# Mutating an antibody Fv against the trigger factor PPIase domain

The target was the FKBP-type prolyl isomerase (PPIase) domain of *Pseudomonas fluorescens* trigger factor, a ribosome-associated chaperone.

Target sequence: EDQLNIDFVGKVDGEAFAGGSAKGTQLVLGSNRMIPGFEDGLVGAKAGEERVLNLEFPADYQNLDLAGKAAEFTVTVNSVSEPKLP

Starting Fv: VH: QVQLQQSGPRLVRPSQTLSLTCAISGDSISSTSYAWSWIRQSPSRGLEWLGRTGFTNSWSNDYAVSVKSRITVNPDTSRNQFTLQLNSVTPEDTALYYCARGSPGGPILFAVFDYWGQGTLVTVSS VL: QSALTQPASVSGSPGQSITISCTGTSSDVVDIDFASWYQQHPDKAPKVLLYEVSKRPSGVSSRFSGSKSGNTASLTISGLQAEDQADYHCSSVDSNLLLVFGGGTKLTVL

Here is the predicted structure of the unmutated complex.
Amino acid sequence: EDQLNIDFVGKVDGEAFAGGSAKGTQLVLGSNRMIPGFEDGLVGAKAGEERVLNLEFPADYQNLDLAGKAAEFTVTVNSVSEPKLP
Amino acid sequence: QVQLQQSGPRLVRPSQTLSLTCAISGDSISSTSYAWSWIRQSPSRGLEWLGRTGFTNSWSNDYAVSVKSRITVNPDTSRNQFTLQLNSVTPEDTALYYCARGSPGGPILFAVFDYWGQGTLVTVSS
Amino acid sequence: QSALTQPASVSGSPGQSITISCTGTSSDVVDIDFASWYQQHPDKAPKVLLYEVSKRPSGVSSRFSGSKSGNTASLTISGLQAEDQADYHCSSVDSNLLLVFGGGTKLTVL
Repeated sequence: EDQLNIDFVGKVDGEAFAGGSAKGTQLVLGSNRMIPGFEDGLVGAKAGEERVLNLEFPADYQNLDLAGKAAEFTVTVNSVSEPKLP
Repeated sequence: QVQLQQSGPRLVRPSQTLSLTCAISGDSISSTSYAWSWIRQSPSRGLEWLGRTGFTNSWSNDYAVSVKSRITVNPDTSRNQFTLQLNSVTPEDTALYYCARGSPGGPILFAVFDYWGQGTLVTVSS
Repeated sequence: QSALTQPASVSGSPGQSITISCTGTSSDVVDIDFASWYQQHPDKAPKVLLYEVSKRPSGVSSRFSGSKSGNTASLTISGLQAEDQADYHCSSVDSNLLLVFGGGTKLTVL
């Protein structure tokens, strides 16, 4: 699977939230480091592409402000490279 | 509600394999919302995350670079537990070992350790 | 050296407020937006106090608060009490989303 460098901004109810945004994150697709649907939504992405992911936090999530809530993640793909697999 | 109970030997000789077990009650090791980590603590290095195992569509593992060549973390779904194996230990591996449940932090899975085992002091000595 | 820097110790008197800092120092950027804080009393496992910089789990006193500025997260303890004497650890993730801990801070209540 591809290794992406991404920026993302997450919003719940139209508001960005702490811990929901990052820049320069290295993500190997299929590594299972993001909430469900996040990595799947980036399959096939190309450098320079922007994707909007509409995801849902798990209902049993310990942060009750987020549990079961819909979140919109705007993801900018900065680069795509071949991963070093673990 | 959720409890992590550790077991395993407290003394290991140099060059041997350190093996610890963490039994989970009140949750399933196969939960897709959580991962299961080993963390150790020593006076010289403080808290050090070692590695984790977790299940989403499949089992996956992540290991800290410092131990990646020597570590294995294995789930055991039939017993609802997970293990640490750290090969080729030296006295520098003497530490208090914890297992912990990793919960999500924002969209990042496993970023927050909300439940911890009781700790196992492992001494590596001849 | 840890990629997250904390002061080795801090002290305060009962009733005062104190702040403990946690600053990312690695060239592989540690993203402080995901900071968590743990309290550890002697001979006990760490206990999460804050996550996502400022969120408190159920059962954690509102005397514990968190903030960030730049690449520094801060834990503030208001109304300092004797039982707050403990070690405090910060953690976050590096650019590969792997866990990093700070070196820990010993709080002494005088």

The site comprised a hydrophobic patch including Phe8, Met34, Ile35, Phe57 and Phe73, bordered by loops carrying Arg33, Asp60, Tyr61, Gln62 and Asp65. Binder residues are labelled heavy-chain or light-chain, and unlabelled residues belong to the target. Numbering is sequential along each chain. All structures and outcomes were computed, and none was measured.

## Candidate 1

Heavy-chain Gly106 to Tyr and Ile108 to Glu altered CDR-H3, where the glycine backbone had hydrogen-bonded to Tyr61 and the isoleucine had rested against Met34. Predicted binding was judged far worse than that of the starting design. The variant could not be placed reliably, so crowding and a charge beside hydrophobic residues were only possible explanations.

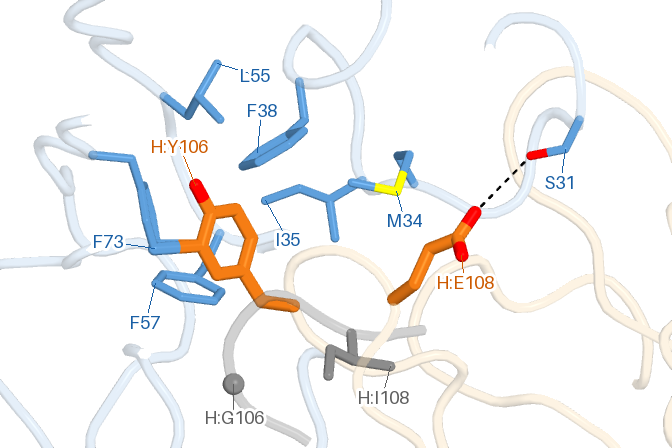
Heavy-chain Gly106 to Tyr and Ile108 to Glu (old side chains gray, new orange), with target Met34, Ile35 and Phe57 (blue). Here and below, any dashes link polar atoms that lie close in one sampled model; a bond that most other predictions lack is treated as absent in the text.

## Candidate 2

Heavy-chain Pro107 to Tyr and Leu109 to Phe replaced residues that had packed against the hydrophobic patch and Arg33 through Ile35, respectively. The computed verdict was greatly reduced binding. The tyrosine reached Gly19, Gly20 and Ala22 but lost packing with Ile35 and Phe73, while the phenylalanine packed only against Met34. Either ring may have fitted poorly.

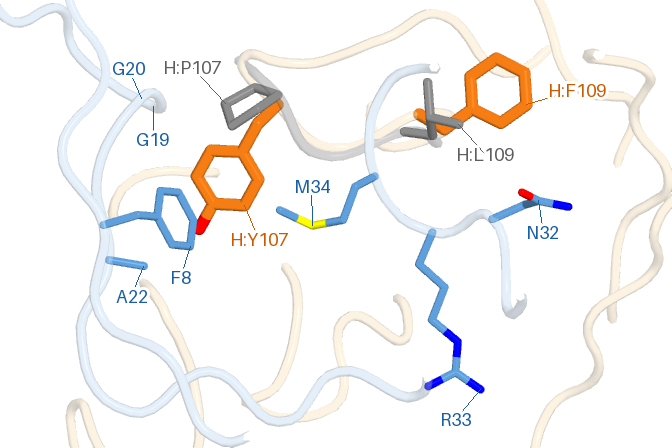
Heavy-chain Pro107 to Tyr and Leu109 to Phe, with target Phe8, Gly19, Arg33 and Met34.

## Candidate 3

Heavy-chain Phe110 to Val shrank a CDR-H3 residue that had only grazed Asn32. The variant was predicted to grip the target more firmly and became the best design so far. The valine made no lasting contact, but in CDR-H2, heavy-chain Thr56, Asn57 and Ser60 gained contacts with target Pro36, Asp40 and Asn32, respectively. Although some other packing was lost, removing bulk may have let the loops settle better.

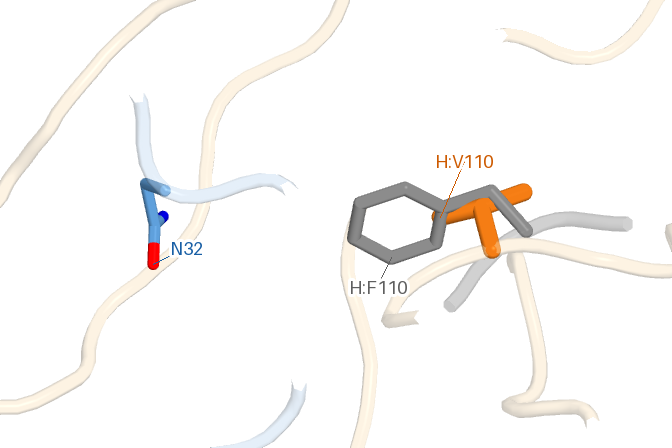
Heavy-chain Phe110 to Val, with target Asn32.

## Candidate 4

Heavy-chain Gly106 to Ser added a small side chain where glycine had lightly brushed Phe17, Phe57, Tyr61 and their neighbours. Computationally, it bound far less favorably than the best design so far. The serine packed against Phe17 and Phe57, and its backbone hydrogen-bonded to Tyr61. These contacts did not explain the loss, but the loop may need a conformation that glycine adopts more easily.

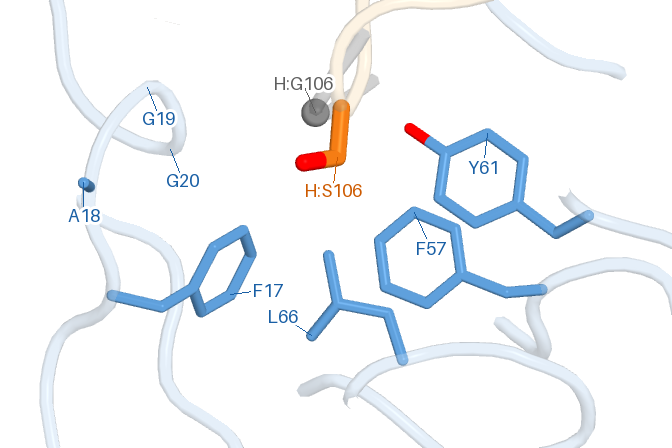
Heavy-chain Gly106 to Ser, with target Phe17, Phe57 and Tyr61.

## Candidate 5

Heavy-chain Tyr34 to Leu (CDR-H1) accompanied light-chain Leu97 to Phe (CDR-L3). The tyrosine had hydrogen-bonded to Asp60, and the original leucine had touched Thr25, Leu27, Arg33 and Met34. The pair was very harmful to predicted binding. The new leucine met Gln62 instead of Asp60, the phenylalanine lost Leu27, and several CDR-H2 contacts disappeared. Either mutation could have been responsible.

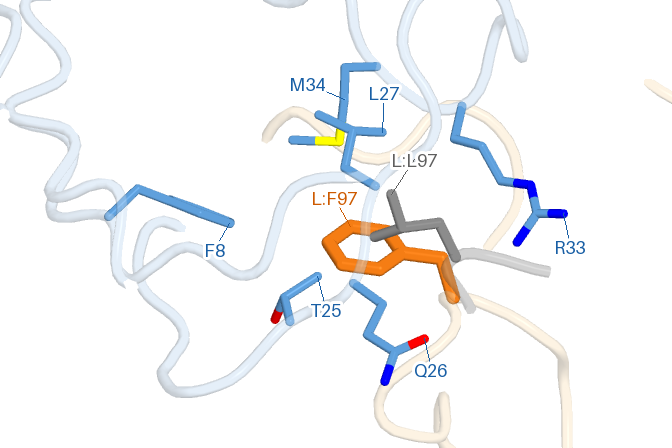
Light-chain Leu97 to Phe, with target Thr25, Leu27, Arg33 and Met34.

## Candidate 6

Heavy-chain Tyr34 to Phe and light-chain Leu98 to Ile (CDR-L3) changed residues touching Asp60 and Arg33, respectively. In predicted binding, this was neither a gain nor a loss, and neither mutation was kept. The isoleucine still met Arg33, while the phenylalanine had no stable partner, suggesting that the hydrogen bond to Asp60 was dispensable.

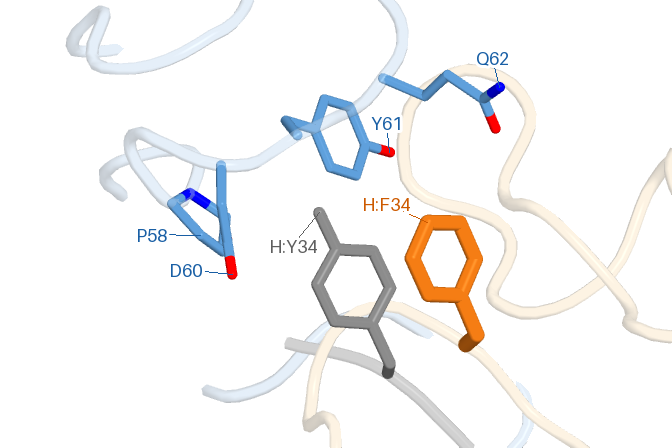
Heavy-chain Tyr34 to Phe, with target Asp60 and Gln62.

## Candidate 7

Light-chain Phe34 to Leu (CDR-L1) and Ser95 to Ala (CDR-L3) replaced a ring lying against Gly19 and a residue whose backbone hydrogen-bonded to that of Gln26. Modelled binding was judged better, and both mutations were carried forward. Both interactions persisted, so the contacts left the gain unexplained.

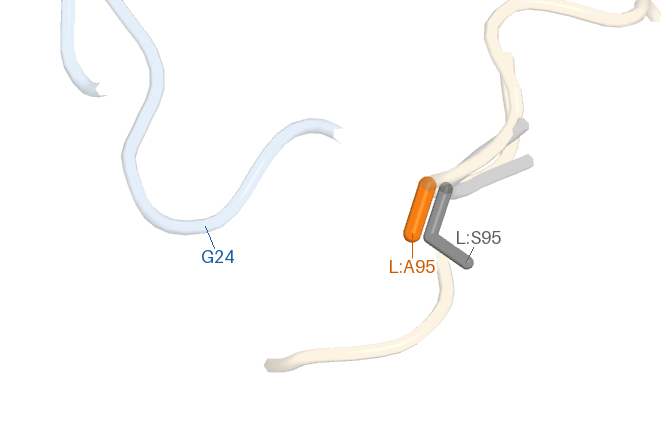
Light-chain Ser95 to Ala, with target Gly24.

## Candidate 8

Heavy-chain Pro107 to Gly removed the ring from the hydrophobic patch, while light-chain Asp33 to Arg reversed a CDR-L1 charge that had skimmed Gly19. The computed verdict was sharply reduced binding. No reliable binding arrangement emerged, plausibly because glycine supplied neither proline's packing nor its rigidity, although the arginine may have contributed.

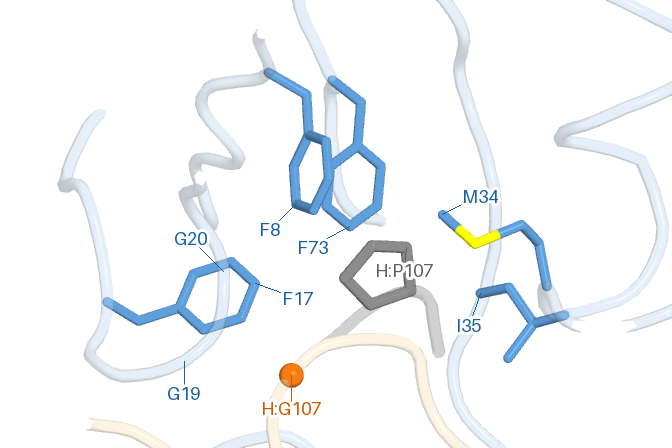
Heavy-chain Pro107 to Gly, laid onto the earlier design's pose, with target Phe8, Met34, Ile35 and Phe73.

## Candidate 9

Heavy-chain Gly106 to Ser recurred with the updated light chain, again replacing faint contacts around Phe17, Phe57 and Tyr61. The variant was predicted to hold the target far less firmly than the best design so far. The serine made the same contacts as before, again suggesting a conformational or steric cost.

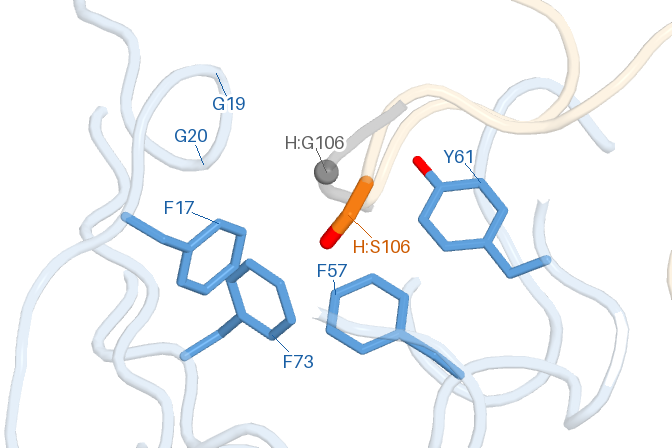
Heavy-chain Gly106 to Ser, with target Phe17, Phe57, Tyr61 and Phe73.

## Candidate 10

Heavy-chain Thr56 to Arg (CDR-H2) and Ser103 to Met (CDR-H3) lengthened residues that had packed against Pro36 and grazed Tyr61, respectively. Computationally, the variant bound more favorably than the best design so far, and both mutations were kept. The arginine scarcely reached Pro36, but the methionine packed against Gln62, which also gained contacts from heavy-chain Ser33 and Tyr34. This cluster may explain the gain, although neither mutation was tested alone.

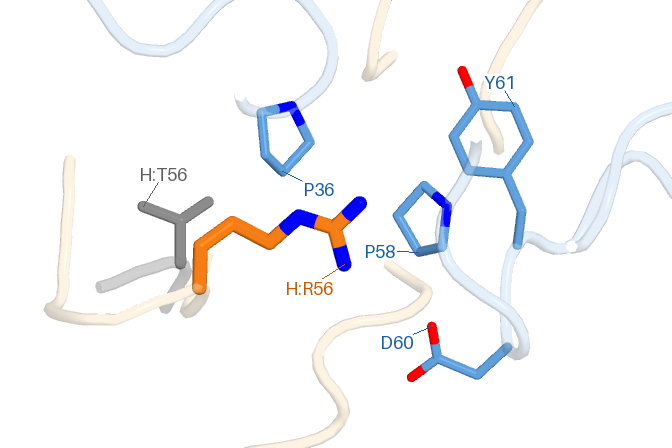
Heavy-chain Thr56 to Arg, with the old binder laid onto the new pose and target Pro36, Pro58, Asp60 and Tyr61 shown.

## Candidate 11

Light-chain Ala95 to Ser restored the original residue at the backbone pairing with Gln26. The reversal was inconsequential for predicted binding, and alanine stayed. The pairing survived, so either small side chain appeared adequate, hinting that light-chain Phe34 to Leu had supplied the gain in candidate 7.

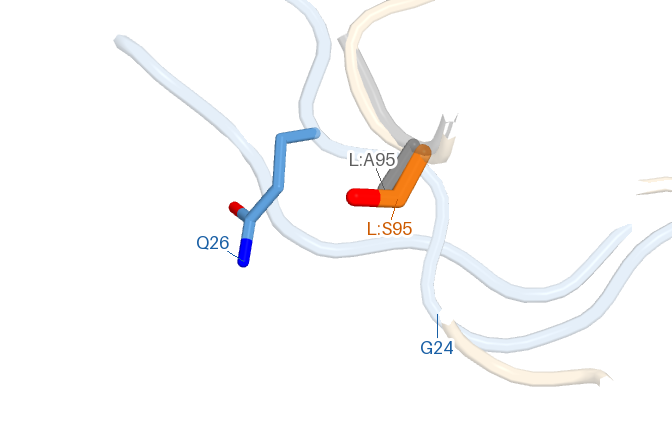
Light-chain Ala95 to Ser, with target Gly24 and Gln26.

## Candidate 12

Heavy-chain Gly106 to Arg and light-chain Leu98 to Phe enlarged residues contacting Tyr61 and Arg33, respectively. In predicted binding, this was a large step backward. Both contacts remained, and the arginine also packed against Phe17, Phe57 and Leu66 and hydrogen-bonded to the Ala18 backbone. However, heavy-chain Pro107 lost target Met34 and packing around Gln62 thinned, suggesting that added bulk displaced neighbouring residues.

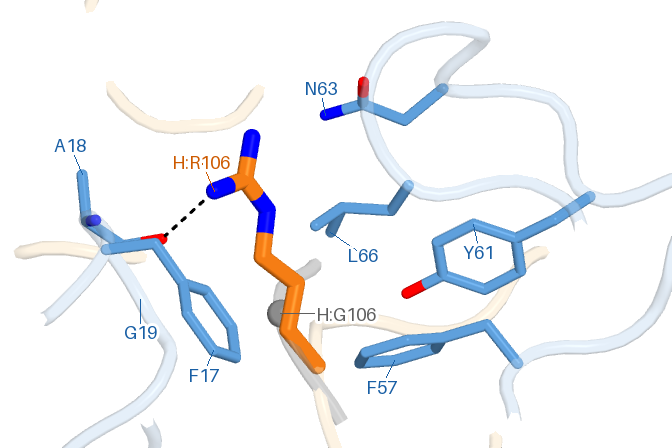
Heavy-chain Gly106 to Arg, with target Phe17, Ala18, Phe57 and Leu66.

## Candidate 13

Heavy-chain Pro104 to Trp replaced a CDR-H3 residue resting against Tyr61 and Gln62. Modelled binding was judged far worse. The tryptophan reached Met34, Ile35, Pro36, Pro58 and Tyr61, but the binder shifted, and CDR-H1 lost hydrogen bonds to Asp60 and Gln62. The large ring probably fitted only by disturbing the surrounding interface.

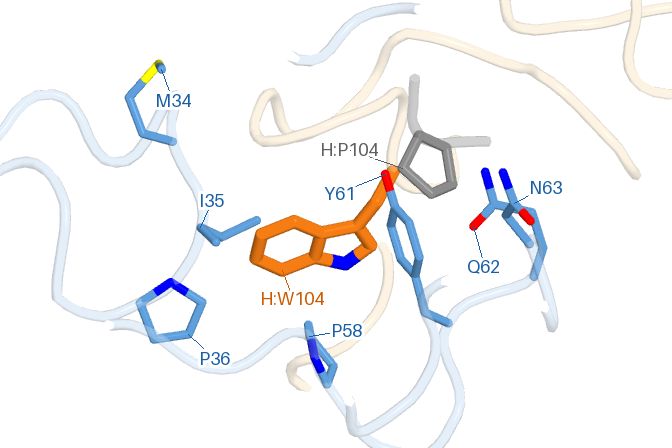
Heavy-chain Pro104 to Trp, with target Met34, Pro36, Tyr61 and Gln62.

## Candidate 14

Light-chain Asp31 to Lys reversed a CDR-L1 charge in marginal contact with Gly19, Ser21 and Ala22. The computed verdict was essentially unchanged binding, and the mutation was not kept. The lysine only brushed Phe8 and Ala22, so despite some rearranged contacts elsewhere, charge seemed unimportant here.

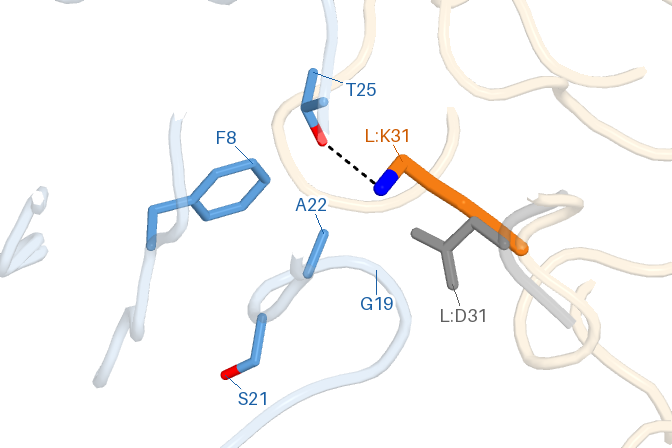
Light-chain Asp31 to Lys, with target Phe8, Ser21 and Ala22.

## Candidate 15

Heavy-chain Ala111 to Gly (CDR-H3) accompanied light-chain Lys55 to Glu (CDR-L2). The alanine had lacked a persistent contact, whereas the lysine had formed a salt bridge with Asp65. The variant was predicted to grip far less firmly. The glutamate put a negative charge beside Asp65, making repulsion a likely cause, although the glycine may also have loosened CDR-H3.

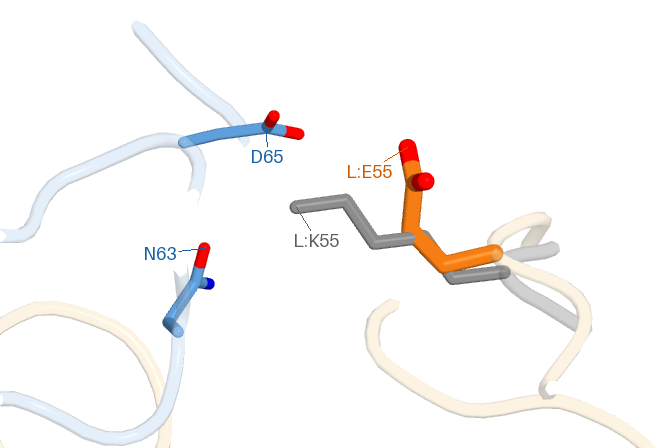
Light-chain Lys55 to Glu, with target Asn63 and Asp65.

## Candidate 16

Heavy-chain Tyr34 to Leu and Leu109 to Lys replaced a hydrogen-bond partner of Gln62 and a side chain covering Arg33, Met34 and Ile35. Together they severely harmed predicted binding. The new leucine lost Gln62, while the lysine left Met34 and Ile35 to lie against Asn32 and Arg33. Lost packing and a positive charge near Arg33 were plausible causes.

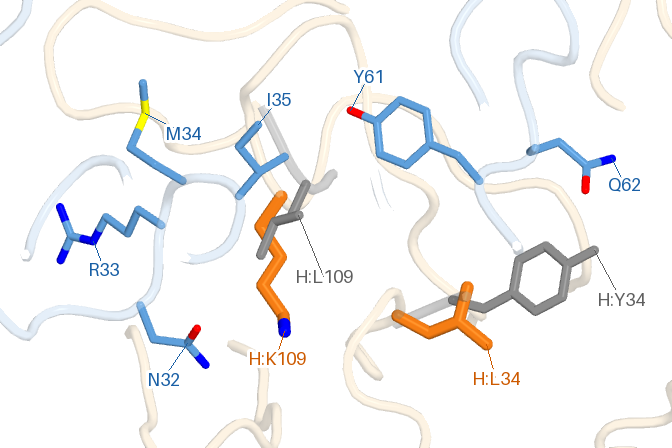
Heavy-chain Leu109 to Lys and Tyr34 to Leu, with target Arg33, Met34, Ile35 and Gln62.

## Candidate 17

Heavy-chain Tyr34 to Ala removed the side chain that had packed against and hydrogen-bonded to Gln62. Predicted binding fell far behind the best design so far. The alanine hardly reached Gln62, and heavy-chain Leu109 lost target Met34 and Ile35. Since the earlier phenylalanine variant held up and both leucine variants did not, an aromatic ring here may brace the neighbouring loops.

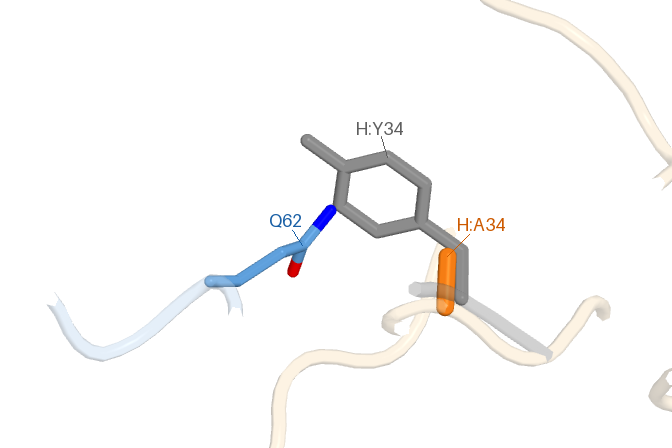
Heavy-chain Tyr34 to Ala, with target Gln62.

## Final design and target preferences

Candidate 10 was the best overall, with far better predicted binding than the start and a confidently modelled interface. It carried heavy-chain Thr56 to Arg, Ser103 to Met and Phe110 to Val, plus light-chain Phe34 to Leu and Ser95 to Ala.

Final Fv: VH: QVQLQQSGPRLVRPSQTLSLTCAISGDSISSTSYAWSWIRQSPSRGLEWLGRTGFRNSWSNDYAVSVKSRITVNPDTSRNQFTLQLNSVTPEDTALYYCARGMPGGPILVAVFDYWGQGTLVTVSS VL: QSALTQPASVSGSPGQSITISCTGTSSDVVDIDLASWYQQHPDKAPKVLLYEVSKRPSGVSSRFSGSKSGNTASLTISGLQAEDQADYHCSSVDANLLLVFGGGTKLTVL

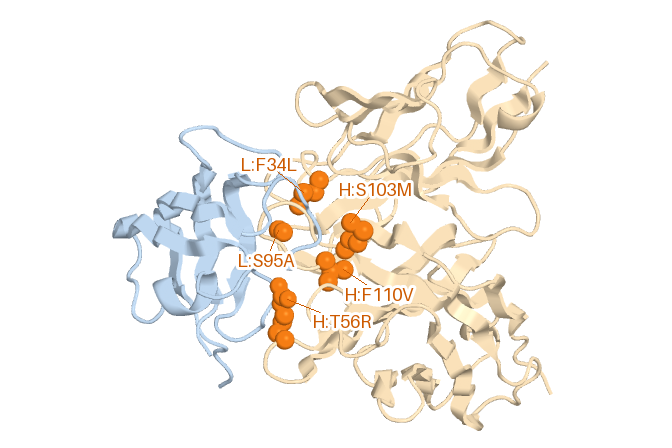
The final complex, with the target pale blue, the binder pale orange and side chains that differ from the start as orange spheres.

The predictions favored a compact, nonpolar CDR-H3. Heavy-chain Pro107 and Leu109 covered the hydrophobic patch and paired with the target backbone, supported by heavy-chain Pro104, Gly106 and Ile108, with valine preferred to phenylalanine at heavy-chain position 110. Target Gln62 was best served by a cluster including an aromatic residue at heavy-chain position 34 and, tentatively, heavy-chain Met103.

Around this core, the favored design placed aliphatic light-chain Leu34 against target Gly19, and light-chain Leu97 and Leu98 against target Arg33. Opposite charges paired heavy-chain Asp62 with target Arg33, and light-chain Lys55 with target Asp65.

The predictions argued against even a small side chain at heavy-chain position 106, great bulk at 104 and loss of the ring at 34. Less conclusively, paired mutations argued against replacing heavy-chain Pro107, putting charges on the hydrophobic patch or facing target Asp65 with an acidic residue.